Student: How does this minibinder sit on its target, the chemotaxis protein CheW from Paracoccaceae?

Target: MTLRLIQGGSAAAAAEVDLRAPVWRRFDLEAVGEAGLLIRDFLLHHPDFYPGRLLGYLLHVSGPHPSEEDLGWLGAMTLALDAHQDMVLRLNFGPARSASALRLAQLLIEAEMELADVFAAVCQVKDDAARLATAPDTALAAPDQLVLLQGLDTVLMLDLSQISEAYVAAGAAQRRRAAQRPAP

Starting design: LKEKLEKNFESSFDKVFDSEFSNPEERVEAIKKTLLEIIKKLFEIYKNSDDDDREDIFEVIYRIIRYARKYIEDIAEDSGNEELLDFFL

Tutor: Every structure and binding outcome here is computed rather than measured. The binder's second helix lies along the target's Leu59 to Leu71 stretch, and its fourth reaches target Leu71 and Gly75. Its third helix sets Tyr62 among target Pro51, Gly52, Leu55 and Thr78, with salt bridges nearby to target Asp48, Arg53 and Asp82.

Student: Does the mutant with K32V and L35Y lose affinity for the target?

Tutor: Yes, predicted affinity falls sharply. Binder Lys32 and Leu35 both rest against target Leu71, and the mutant cannot be placed reliably. Tyrosine may be too bulky there, though valine could also contribute.

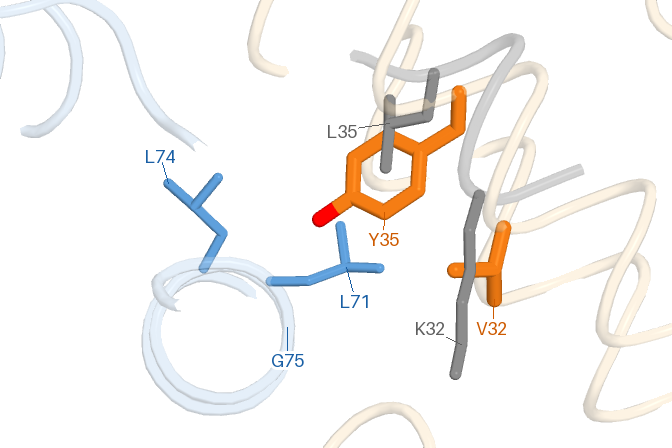
L35Y and K32V near target Leu71, Leu74 and Gly75, with old side chains gray, new ones orange and target residues blue. Only one of the repeated predictions is pictured each time, with dashes for its possible hydrogen bonds; some don't hold up in repeat predictions, and the text doesn't count them.

Student: With R63L and R66G, is it a stronger binder than the running best, or a weaker one?

Tutor: A far weaker one, as modelled, with no dependable placement. Both binder arginines pair with target Asp48, and Arg66 also with target Asp82. Leucine and glycine cannot complement those acids, and glycine may loosen the helix.

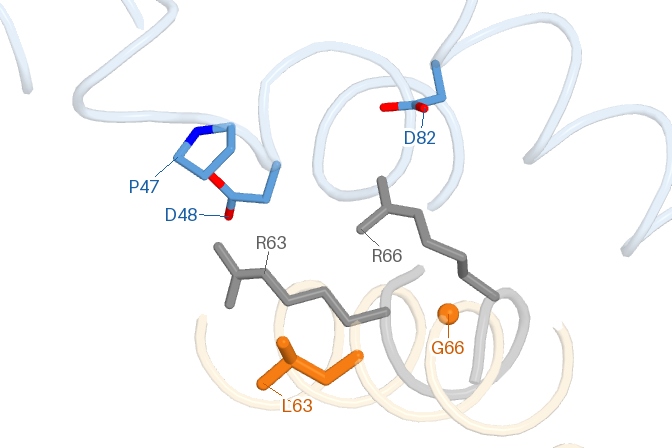
R63L and R66G beside target Pro47, Asp48 and Asp82.

Student: Should I expect Y62N with I65M to leave binding intact, or change it?

Tutor: Expect a large change for the worse. Binder Tyr62 fills a broad hollow, while Ile65 meets target Leu74 and Thr78. The mutant's position is uncertain, but small, polar asparagine would probably leave that hollow underfilled.

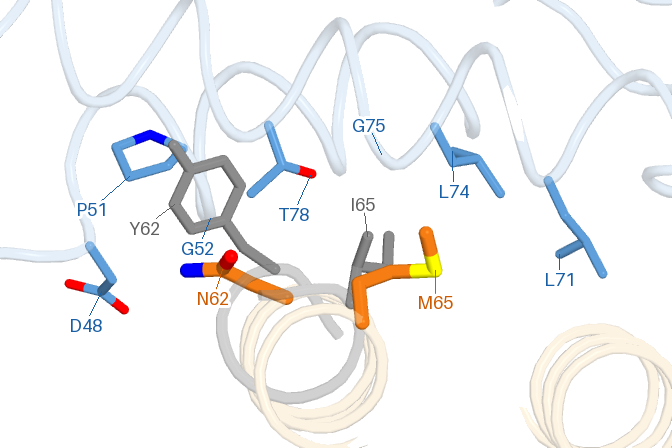
Y62N and I65M near target Pro51, Gly52, Leu74 and Thr78.

Student: Do E59T and R63N confer improved recognition of the target?

Tutor: No, predicted recognition worsens. Binder Glu59 pairs with target Arg53, and binder Arg63 with target Asp48. The shorter, neutral replacements only graze the surface, so the lost salt bridges are a likely cause.

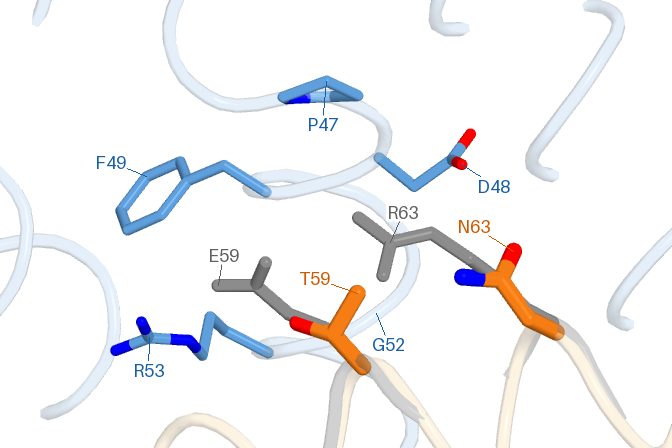
E59T and R63N beside target Asp48, Phe49 and Arg53.

Student: Does the mutant with L36Q and R63Q lose affinity?

Tutor: Yes, a great deal in the prediction. Binder Leu36 covers target Ser67, Glu68 and Leu71, whereas glutamine keeps only Leu71. Binder Gln63 gives up the salt bridge to target Asp48 and the hydrogen bond to target Pro47's backbone. Either loss could matter.

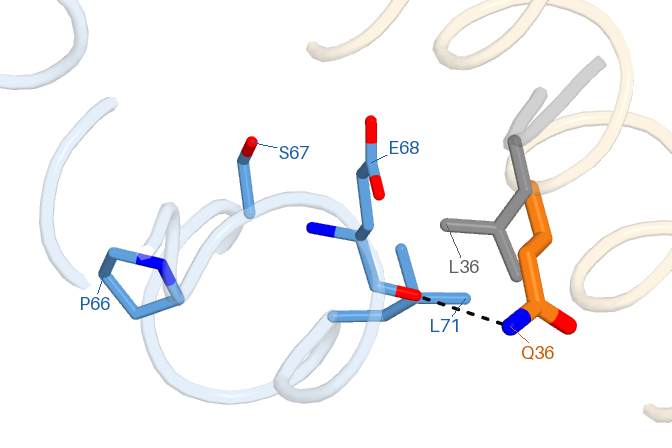
L36Q near target Ser67, Glu68 and Leu71.

Student: Is the mutant with Y46G and F58E stronger or weaker than the running best?

Tutor: Much weaker by prediction, with no convincing complex. Binder Tyr46 leans on target His60, and binder Phe58 lies over target Gly56 and Tyr57. Glutamate plausibly suits that exposed backbone and ring poorly, while glycine may destabilize the second helix.

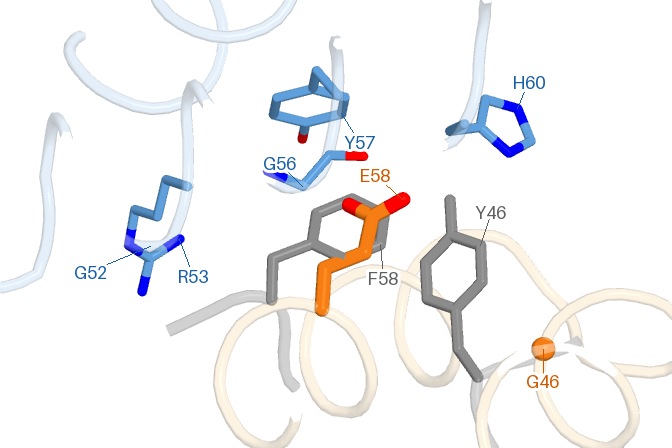
F58E and Y46G near target Gly56, Tyr57 and His60.

Student: Should I expect Y62K with L89F to change binding?

Tutor: Expect it to become far worse, with no trustworthy arrangement. Binder Leu89 has no consistent target contact, so suspicion falls mainly on Lys62, a flexible, charged chain replacing a ring in a largely nonpolar hollow.

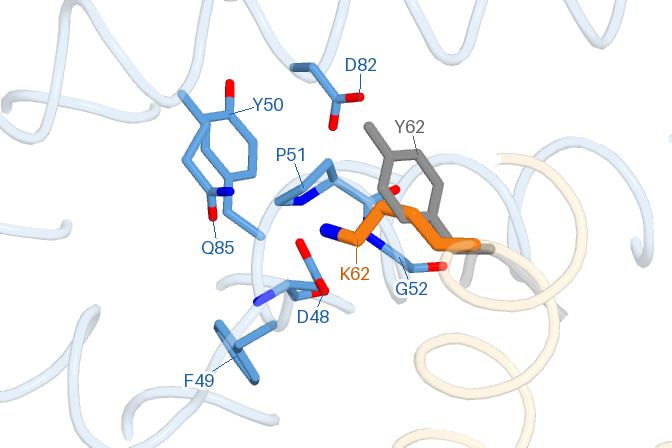
Y62K, laid onto the earlier design's pose, near target Asp48, Pro51, Gly52 and Asp82.

Student: Do L36W and E59K improve recognition?

Tutor: No, computed recognition worsens greatly, and the docking is unresolved. Tryptophan may crowd binder Leu36's place by target Leu71, and lysine turns the partner of target Arg53 into a like charge.

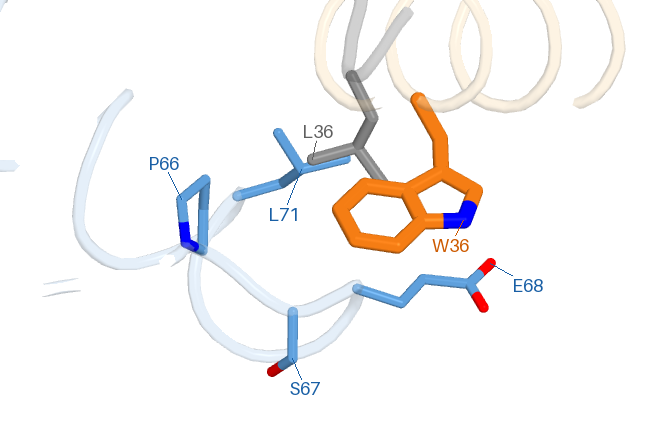
L36W beside target Pro66, Ser67, Glu68 and Leu71.

Student: Does the mutant with D52E and I65N lose affinity?

Tutor: Yes, the predicted loss is large. Binder Asp52 only brushes target Arg131, and glutamate finds no regular partner. Binder Asn65 keeps target Thr78 but loses Leu74, suggesting that isoleucine's hydrophobic contact matters.

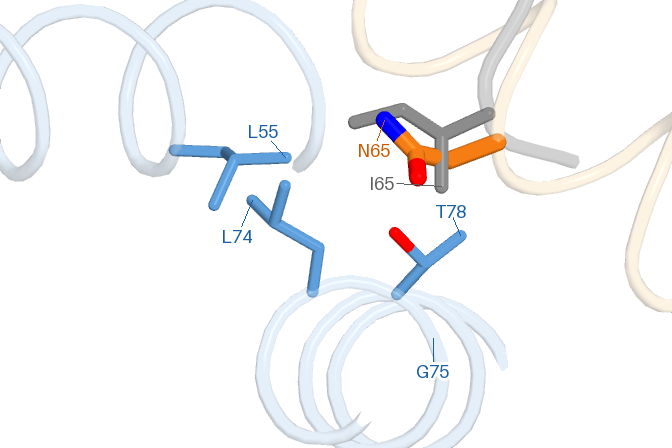
I65N near target Leu55, Leu74 and Thr78.

Student: Which describes D56E with Y62R: stronger binding than the running best, or weaker?

Tutor: Far weaker in the model, which settles on no placement. Binder Asp56 pairs with target Arg53, as glutamate could in principle. Arginine at binder position 62 seems the likelier problem, bringing charge into the aromatic ring's hollow.

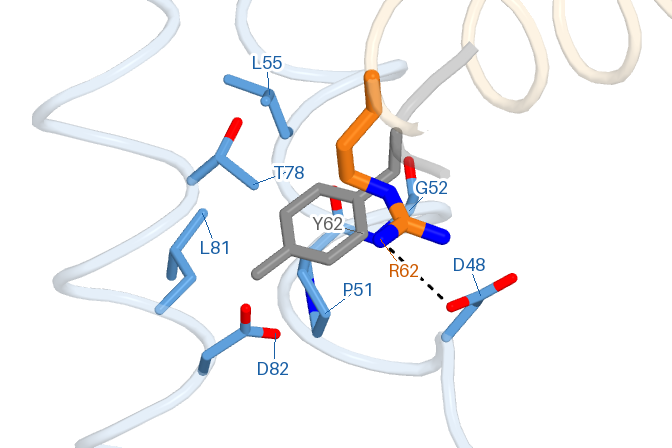
Y62R among target Pro51, Gly52, Leu55, Thr78 and Asp82.

Student: Should I expect Y46A with R69A to leave binding intact, or change it?

Tutor: Expect a change for the better, making this the running best. Binder Ala46 touches target Val61 where tyrosine met His60. Binder Ala69 rests against target Leu79, which arginine only skimmed. Binder Lys40 and Phe43 also gain contacts along the target's Val61 to Pro66 loop, although binder Lys32 leaves target Leu71. Small, helix-friendly side chains may allow a closer fit, but neither substitution can be credited alone.

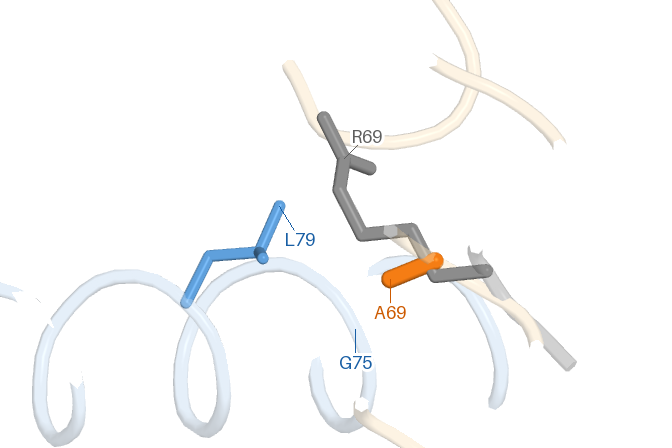
R69A beside target Gly75 and Leu79.

Student: On that background, do F58G and F88W improve recognition?

Tutor: No, predicted recognition is much poorer. Binder Phe58 spans target Arg53, Gly56, Tyr57 and Val61, while glycine hardly reaches the surface. Binder Trp88 keeps target Gly75 but loses phenylalanine's contact with Leu79. Both sites seem to fit less snugly.

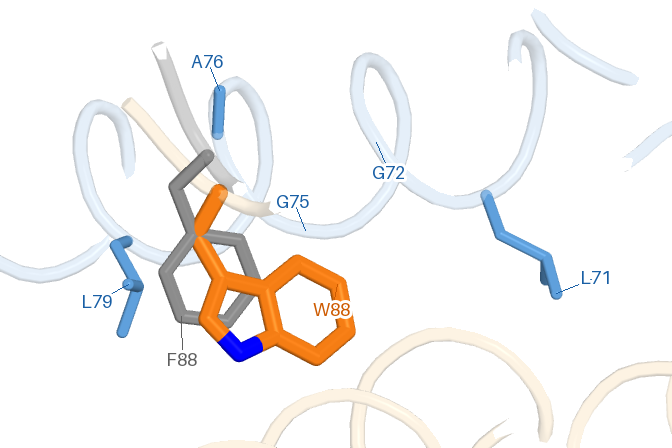
F88W near target Leu71, Gly75 and Leu79.

Student: Does the mutant with E55D and E59R lose affinity?

Tutor: Yes, heavily in the prediction, and no credible complex emerges. Binder Glu55 bridges target Arg53 and Arg131 and hydrogen-bonds to target Tyr57. Aspartate may fall short, while binder Arg59 would probably repel target Arg53.

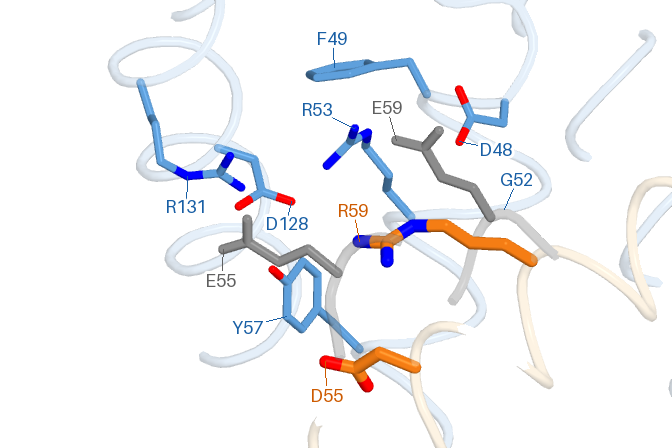
E59R and E55D near target Arg53, Tyr57 and Arg131.

Student: Is the mutant with F43I and Y62F stronger or weaker than the running best?

Tutor: Neither; it is predicted to bind about equally, so the running best stays. Binder Ile43 keeps target Pro66 but loses Leu59, Val61 and His65. Binder Phe62 gives up the hydrogen bond to target Asp82, yet still touches it and adds target Leu55. A loss and a gain may cancel.

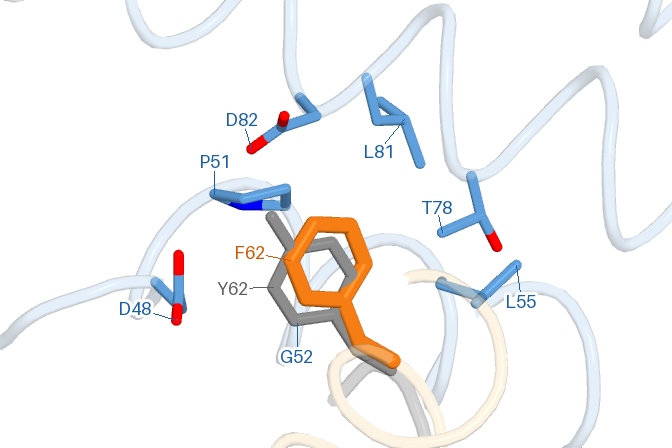
Y62F among target Pro51, Leu55, Thr78 and Asp82.

Student: Should I expect K47Y with F58L to change binding?

Tutor: Expect it to worsen. Binder Tyr47 keeps target Ser62 but loses lysine's contact with Val61 and hydrogen bond to His65. Binder Leu58 no longer reaches target Arg53, perhaps because it covers less surface than a ring.

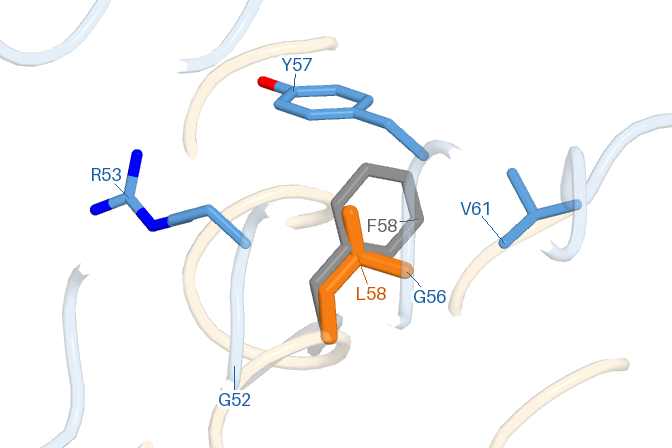
F58L near target Arg53, Gly56, Tyr57 and Val61.

Student: Do E44D and Y62F confer improved recognition?

Tutor: Yes, predicted recognition improves, and this becomes the running best. Binder Asp44 keeps glutamate's hydrogen bond to target His65, and binder Phe62 again trades its Asp82 hydrogen bond for contact with target Leu55. Binder Arg63 regains target Pro47's backbone, and binder Arg66 its bridge to target Asp48. Those also return with F43I and Y62F, so retaining binder Phe43 or adding Asp44 may make the difference.

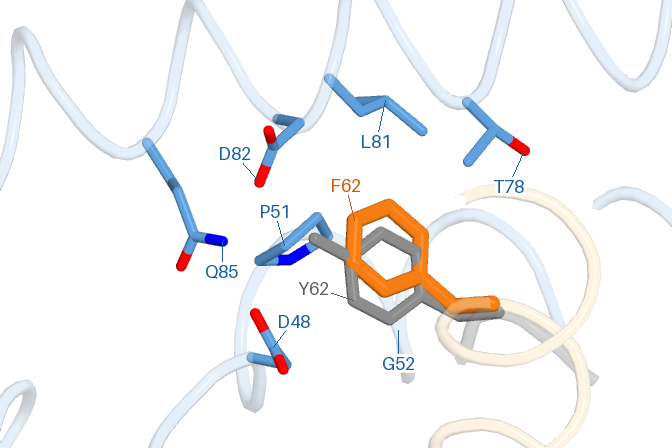
Y62F beside target Asp48, Pro51, Thr78 and Asp82.

Student: Does adding E59I and E73D cost affinity?

Tutor: Yes, modelled affinity drops. Binder Ile59 touches target Gly52 but cannot replace glutamate's salt bridge to target Arg53. Binder Glu73 has only a faint contact with target Leu79 to lose, so the bridge probably matters more.

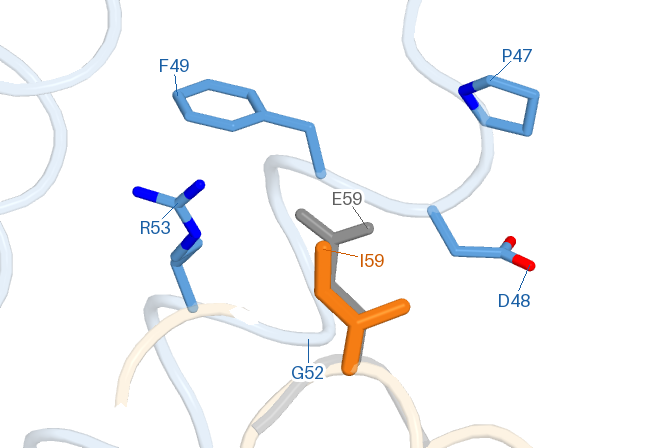
E59I near target Asp48, Gly52 and Arg53.

Student: With R66K and L89S, is binding stronger or weaker than for the running best?

Tutor: Neither; the predictions are about level, and the substitutions are not kept. Binder Lys66 preserves both salt bridges, to target Asp48 and Asp82, suggesting that either basic side chain serves. Binder Ser89 just brushes target Gly72, where leucine had no lasting contact.

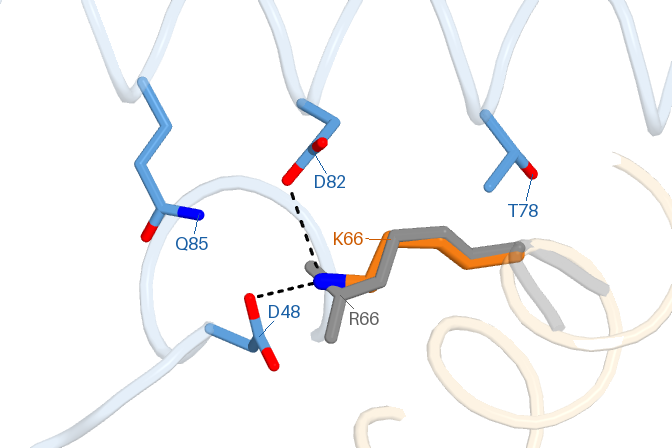
R66K beside target Asp48, Thr78 and Asp82.

Student: Which design is best overall?

Tutor: The one carrying E44D, Y46A, Y62F and R69A. It is predicted to bind far better than the start, with a confidently modelled interface.

Final design: LKEKLEKNFESSFDKVFDSEFSNPEERVEAIKKTLLEIIKKLFDIAKNSDDDDREDIFEVIFRIIRYAAKYIEDIAEDSGNEELLDFFL

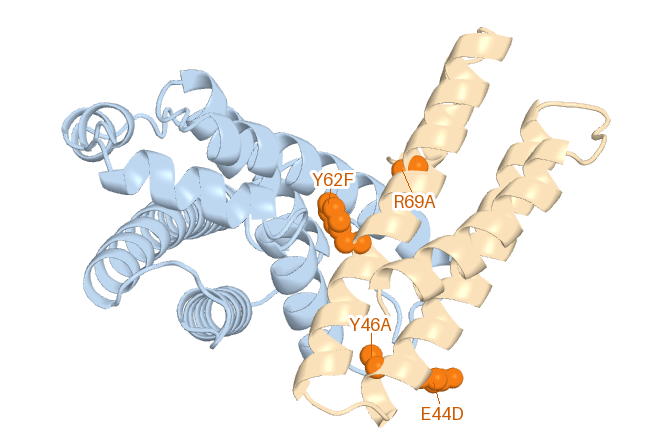
The whole final complex, with the target pale blue, the binder pale orange and side chains that differ from the start as orange spheres.

Student: What does this target want from a binder?

Tutor: The predictions favor a nonpolar center flanked by matched charges, though paired substitutions make each position's role an inference. The center is an aromatic ring at binder position 62, between target Pro51, Leu55 and Thr78, with no need for a hydroxyl. Binder Phe58 covers target Gly56 and Tyr57, and binder Ile65 meets target Leu74. Binder Leu35, Leu36, Phe87 and Phe88 cover the target's Leu71 to Leu79 face, while binder Phe43 and Asp44 engage target His65. Alanines at binder positions 46 and 69 are favored together.

Around that center, the predictions favor binder glutamates at 55 and 59 facing target Arg53, and binder Arg63 with arginine or lysine at 66 facing target Asp48 and Asp82. They disfavor removing or reversing those charges, putting charged or small polar residues at binder position 62, shrinking binder Phe58, making binder Ile65 polar, and crowding target Leu71 with large rings at binder positions 35 or 36.